The target is the UPF0102 protein DHH42_05930 from Eubacteriales.

Target sequence: MRAEGIRGESLAEGYLKSKGYKIIGRNEKLMGIEVDLIATAPDGDVCFIEVKSRTTYSYGYALEAVTPAKIARYKRFINLYTQIHRLYDKTLRIDVIAVSGDDVEHIENVGG

Starting nanobody, numbered sequentially along the chain: EVQLVESGGGLVQAGGSLRLSCAASGRTSGIESMGWFRQAPGKERTFVARIQIDDDITYYADSVKGRFTISRDNAKNTVYLQMNSLKPEDTAIYYCAAQEQEGYRIYAWYWGQGTQVTVSS

Modelled complex:
Amino acid sequence: MRAEGIRGESLAEGYLKSKGYKIIGRNEKLMGIEVDLIATAPDGDVCFIEVKSRTTYSYGYALEAVTPAKIARYKRFINLYTQIHRLYDKTLRIDVIAVSGDDVEHIENVGG
Amino acid sequence: EVQLVESGGGLVQAGGSLRLSCAASGRTSGIESMGWFRQAPGKERTFVARIQIDDDITYYADSVKGRFTISRDNAKNTVYLQMNSLKPEDTAIYYCAAQEQEGYRIYAWYWGQGTQVTVSS
């Protein structure tokens, strides 16, 4: 993980905690797929969160967030994670947190 | 509402085979995966197999790989579990299950009523 990613993840984590989320996973890797943060939302949903800088966010990541290939990759991770952690009774979603300096934008349920 | 109805359970000797069926009815268009879970007496319900509706990609629990095969019939909204080389430890209530998806939101699994499979030694 690059140093700028570590700072962005710390800001994202602080933001999520301030909104009532509970962090349950950090930098999880399964079968070559990595998820930056996993958190339980106040409504009980389990969120799989990708943290991005705004310089990478402007064009490429917005498009990647809605592509079928991106969806399939995250779905594979979620299926494996669910089996390992037995999350069969939870609603799951994919979120993006964009970080620019100290500014944080949370984009819920990307692609949905 | 989606309703899941299992059939095909029963009593079978070790080494034998059974085929379970599950019919899904109602608003099935949101179903992304169907599968099977099982619950042995005094144990938690555990994953057995799943099939993804769009591409027929399958997943299996390690304990059943090579012995069980999940498949489906698109025309009938029906999912099957072919269980071969059955062992006494496969004795359980088998539940048909479905998982819906809307965008990136993946909803909790939901279950049918279950069908008993008993494997005698």

Nothing here comes from a binding experiment: every structure and outcome is a prediction.

The first design changed R105Y in the nanobody's CDR3, and predicted binding was far weaker. The arginine had formed a salt bridge with the target's D45, rested against T91 and made a backbone hydrogen bond to N109, although it also lay near the like-charged R93. With tyrosine, the complex could not be modelled reliably. A rigid, neutral ring may be a poor substitute for a long, flexible, charged side chain here.

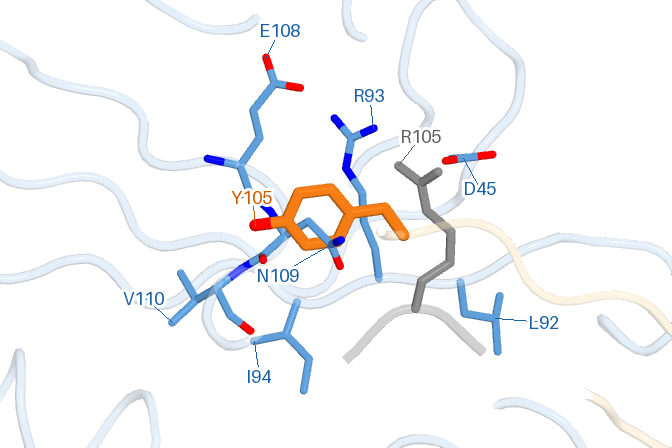
R105Y on the earlier design's pose, with the old side chain gray, the new one orange and target residues, including D45, R93 and N109, blue. Here and below, any dashes link polar atoms that lie close in one sampled model; the text goes by what most predictions agree on, which may be fewer bonds.

Next came R50G in CDR2, which was predicted to impair binding severely. R50 had hydrogen-bonded to N79 on a target helix, and the variant found no dependable binding position. Glycine has no side chain to make that bond, and its flexibility may also have loosened CDR2.

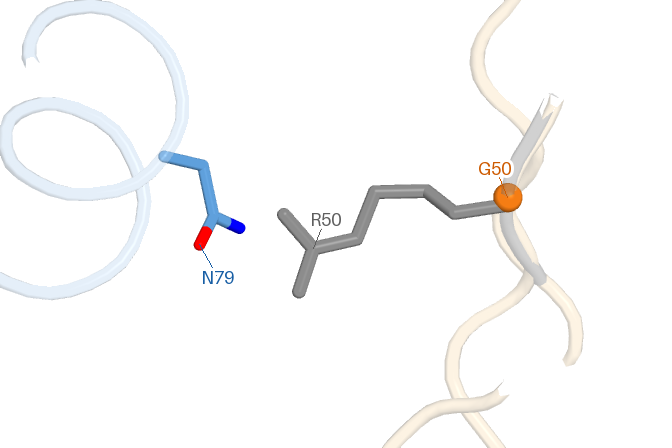
R50G on the earlier design's pose, beside the target's N79.

A108R, in CDR3, was computed to be highly unfavorable. The alanine had nestled against the target's D89 and K90, its backbone hydrogen-bonded to that of K90. Arginine could in principle pair with D89, but no convincing complex emerged. Its bulk probably did not suit such a close approach to the target loop.

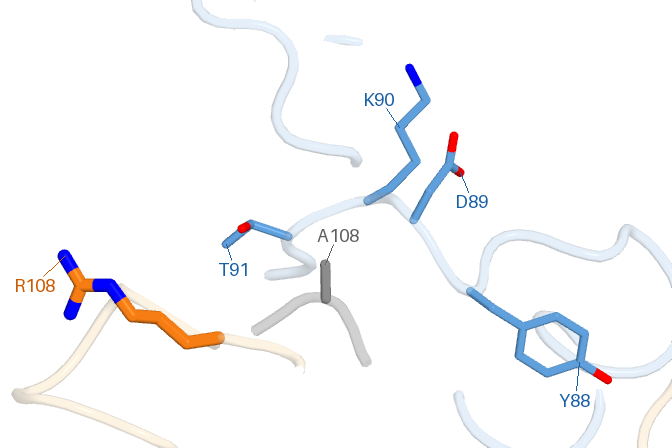
A108R on the earlier design's pose, with target residues Y88 to T91.

With R105F, predicted affinity decreased sharply. Phenylalanine cannot reproduce arginine's salt bridge with the target's D45, and the nanobody's placement became uncertain. Since tyrosine had fared similarly, the ring's hydroxyl group did not seem to be the issue.

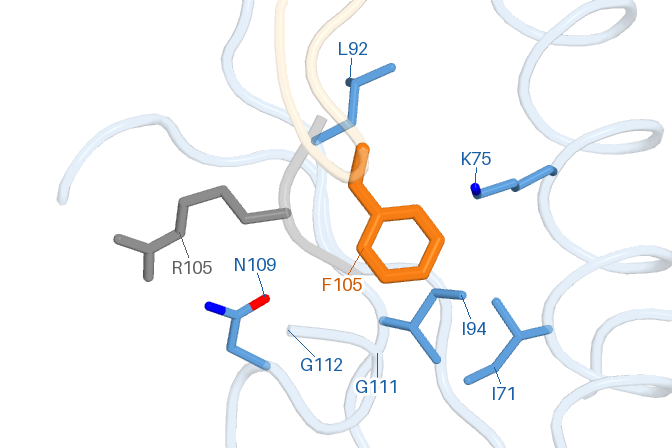
R105F, shown with the target's I71, L92, I94 and N109.

The CDR3 change I106V made the modelled interface deteriorate badly. I106 had leaned on the target's I78 while its backbone hydrogen-bonded to the backbone of L92, in a target strand. Valine is only one carbon smaller, yet it gave no trustworthy arrangement. The extra reach of isoleucine may be needed to meet I78 and hold this stretch of backbone in place.

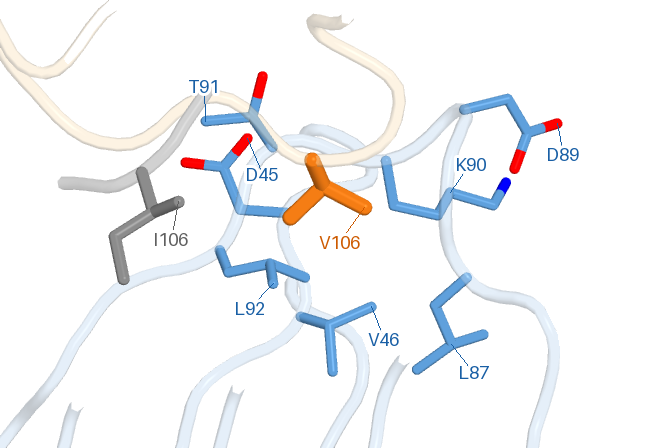
I106V on the earlier design's pose, near the target's K90, T91 and L92.

Y59N, in CDR2, was predicted to improve binding. The tyrosine had only grazed the target's N79, and the smaller, polar asparagine did the same. Elsewhere, the nanobody's Y104 gained a backbone hydrogen bond to the target's N109. The contacts at position 59 do not explain the gain, though a subtle shift in how the nanobody sat is possible. This became the best design so far, and N59 was carried forward.

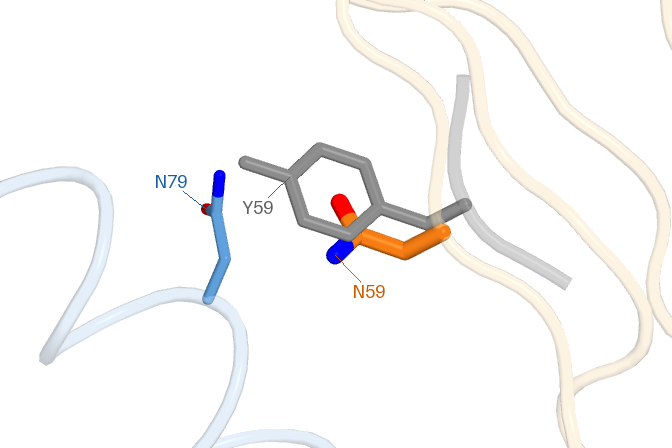
Y59N beside the target's N79.

On that background, W109E in CDR3 left predicted binding much weaker. The tryptophan had lain against the target's Y88, and the two residues were also hydrogen-bonded through their backbones. Glutamate offers a negative charge in place of a broad aromatic surface, a likely mismatch for the tyrosine ring, and the model settled on no reliable complex.

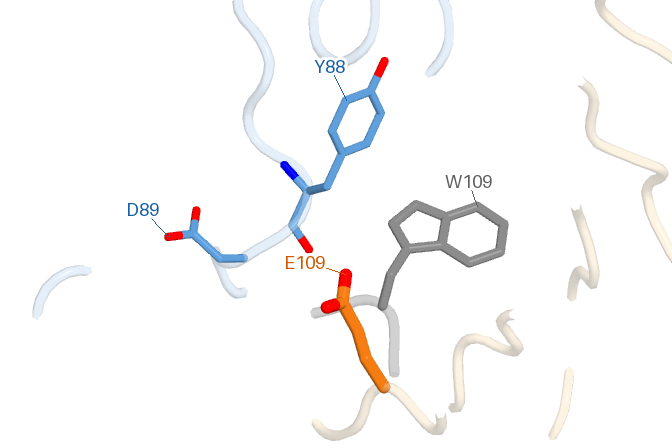
W109E on the earlier design's pose, with the target's Y88 and D89.

W109Y also brought a large decrease in predicted affinity. Tyrosine kept both the packing and the backbone bond with the target's Y88, and new packing appeared between the nanobody's E44 and the target's R86, and between the nanobody's I106 and the target's L92. However, the nanobody's E32 lost its salt bridge to K75, F47 came away from Y88, and R50 lost its hydrogen bond to N79. The smaller ring may have let the nanobody shift, preserving local contacts at the expense of others.

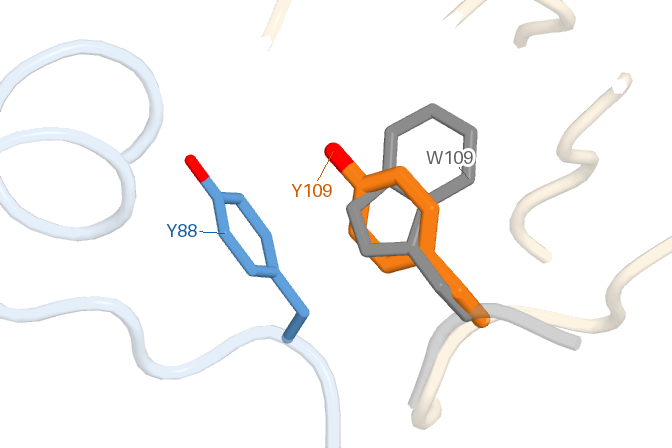
W109Y beside the target's Y88.

The next design, W109I, was computed to be very unfavorable. Isoleucine is hydrophobic, but its short, branched side chain cannot cover the target's Y88 as a flat indole ring can. No credible binding position was found, suggesting that hydrophobicity alone was not enough.

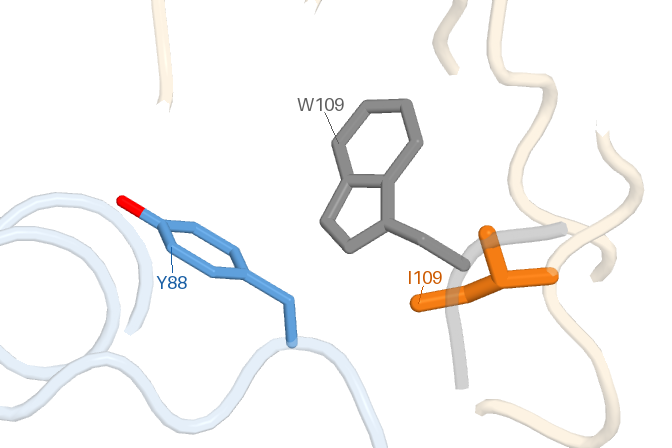
W109I on the earlier design's pose, next to the target's Y88.

R105Y was then tried in the design carrying N59, and predicted binding was again far weaker. The arginine still had its contacts with the target's D45, T91 and N109, and replacing it again left the complex unresolved. The change in CDR2 had not made a ring acceptable here.

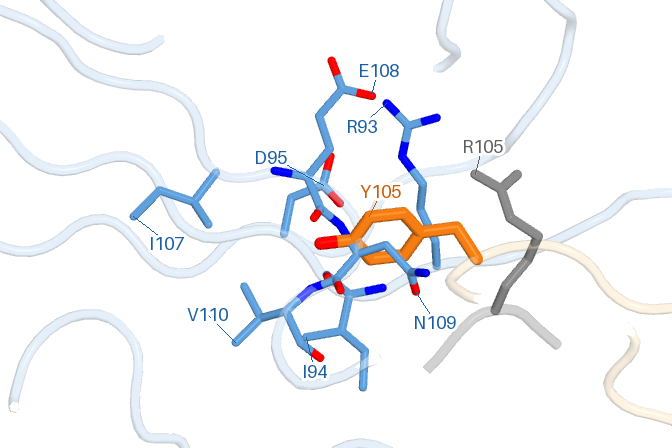
R105Y on the earlier design's pose, with the target's R93, I94 and N109.

A108F was predicted to impair binding heavily. Alanine's methyl group had fitted against the target's D89 and K90, whereas the phenylalanine variant could not be placed with confidence. Arginine and phenylalanine have very different chemistry, so their shared result pointed to size as the likely problem.

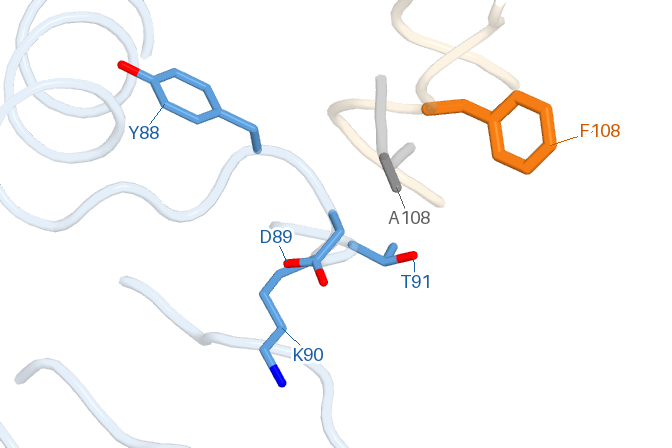
A108F with the target loop from Y88 to T91.

With Y104L in CDR3, predicted affinity increased. The tyrosine had packed against the target's I71, I94, V110 and G111. Leucine gave up G111 but kept the others, retained the hydrogen bond to N109 and now packed against that residue too. It also gained a backbone-to-backbone hydrogen bond with I94. A compact aliphatic side chain may fit this hydrophobic patch better and let the loop lie closer to the target strand. The nanobody's R105 lost its salt bridge with D45, so that pairing was apparently dispensable. The design with N59 and L104 became the best so far.

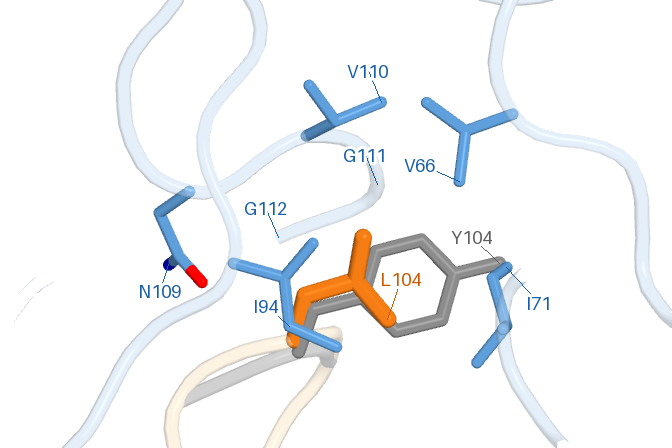
Y104L among the target's I71, I94, N109, V110 and G111.

The modelled interface deteriorated greatly with W109M. Methionine is long and nonpolar, but it is flexible and lacks the flat face that tryptophan had presented to the target's Y88. The variant yielded no dependable complex, which strengthened the case that this position needs tryptophan's size and shape.

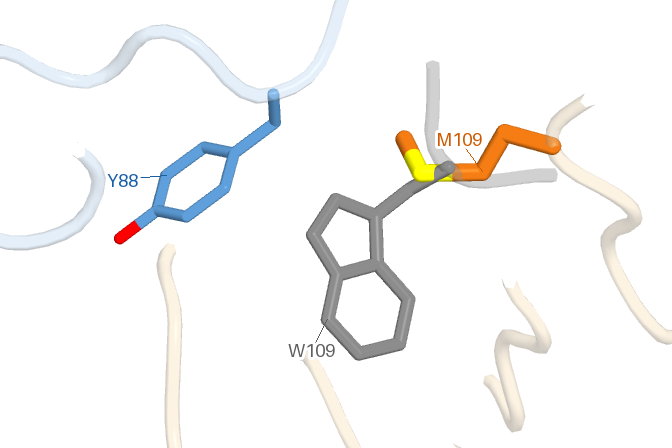
W109M on the earlier design's pose, beside the target's Y88.

L104Q was computed to be strongly unfavorable. Glutamine kept leucine's backbone hydrogen bonds to the target's I94 and N109 and still touched I71, I94 and V110, while trading packing on N109 for G111. The salt bridge from the nanobody's R105 to D45 even returned. The likely cost was placing a polar amide among hydrophobic side chains, where it gives up water and gets little in exchange.

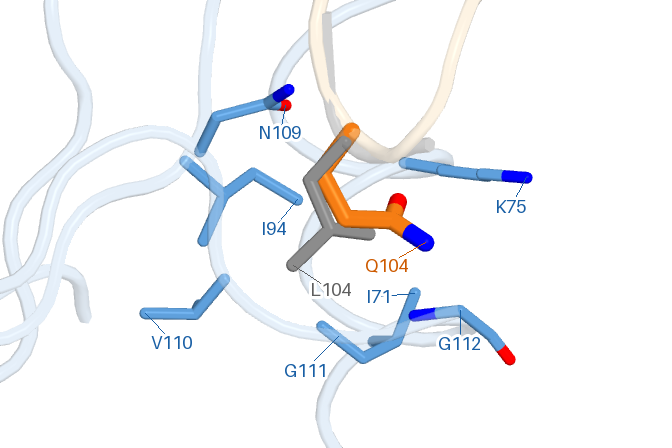
L104Q with the target's I71, I94, V110 and G111.

Predicted binding was weaker with L104F. Phenylalanine preserved all of leucine's contacts and reached the target's G111 as well, so the contacts alone do not account for the result. Together with the earlier tyrosine, it suggested that an aromatic ring fits this patch less comfortably than leucine does.

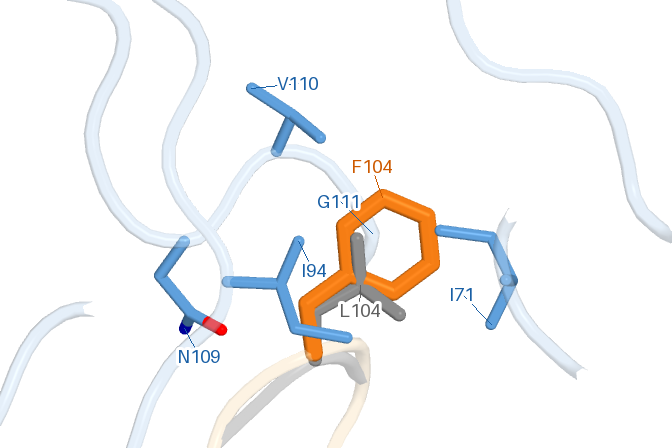
L104F against the target's I71, I94, N109, V110 and G111.

L104I decreased predicted affinity. Isoleucine still packed against the target's I71, I94 and V110 and kept the backbone bond with I94, but it lost both the packing and the hydrogen bond with N109. The nanobody's R105 also lost its hydrogen bond to N109, and R50 came close to the target's like-charged K75. Isoleucine branches nearer the backbone than leucine does, which may have nudged the loop out of position.

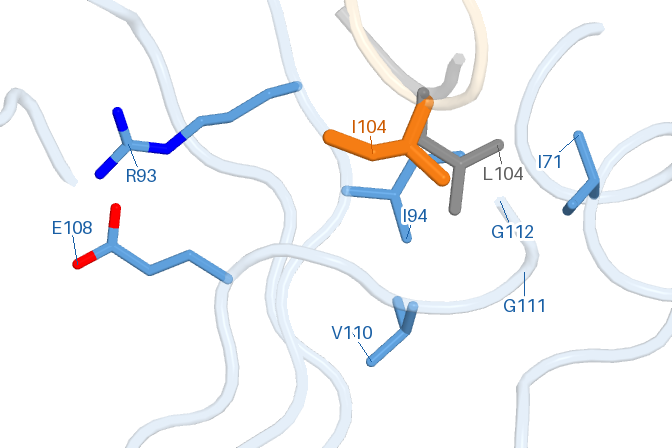
L104I with the target's I71, I94 and V110.

A108I made predicted binding far weaker. Where alanine had sat closely against the target's D89 and K90, isoleucine produced no reliable complex. Like arginine and phenylalanine, it was probably too large for the space.

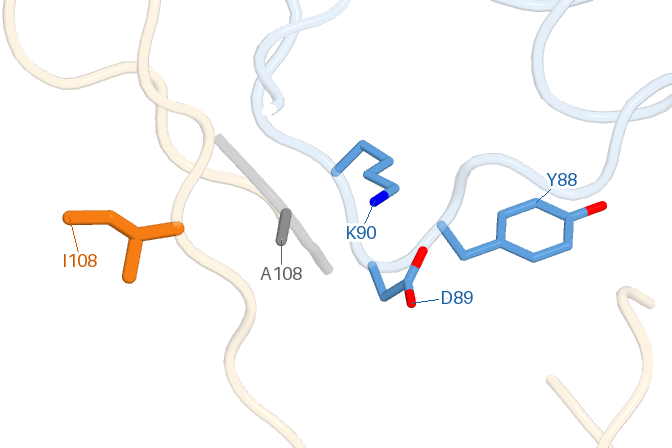
A108I on the earlier design's pose, with the target's Y88, D89 and K90.

The best design overall combined Y59N and Y104L. Its predicted binding was far stronger than that of the starting nanobody, and its interface was modelled with confidence.

Final sequence: EVQLVESGGGLVQAGGSLRLSCAASGRTSGIESMGWFRQAPGKERTFVARIQIDDDITNYADSVKGRFTISRDNAKNTVYLQMNSLKPEDTAIYYCAAQEQEGLRIYAWYWGQGTQVTVSS

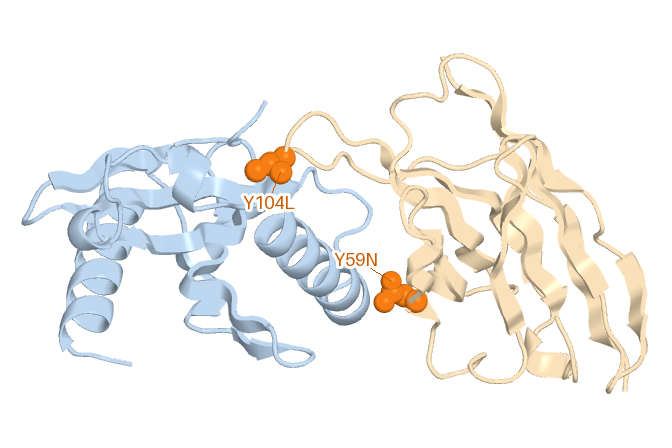
The whole final complex, with the target pale blue, the nanobody pale orange and the side chains that differ from the start as orange spheres.

For this target, the predictions favor a CDR3 that combines backbone hydrogen bonds to the target's Y88, L92 and I94 with closely fitted side chains. Position 104 prefers leucine against the hydrophobic patch of I71, I94 and V110, with aromatic or beta-branched residues less suitable and polar glutamine much less so. Position 105 favors arginine over aromatic rings, even though the best design used it to contact T91 and N109 without a salt bridge to D45. Position 106 favors isoleucine against I78, position 108 a small alanine beside D89 and K90, and position 109 tryptophan against Y88.

Outside CDR3, the predictions favor keeping R50 to hydrogen-bond with the target's N79, and asparagine over tyrosine at 59, for reasons that remain unclear. The nanobody's F37 and F47 also met the target's Y88, Q52 bonded to N79, and E32 and E44 formed salt bridges with K75 and R86, but these positions were never varied. The changes to avoid, by these predictions, are adding bulk at 108, trimming 50, 106 or 109, placing a ring at 105, and putting a polar amide at 104.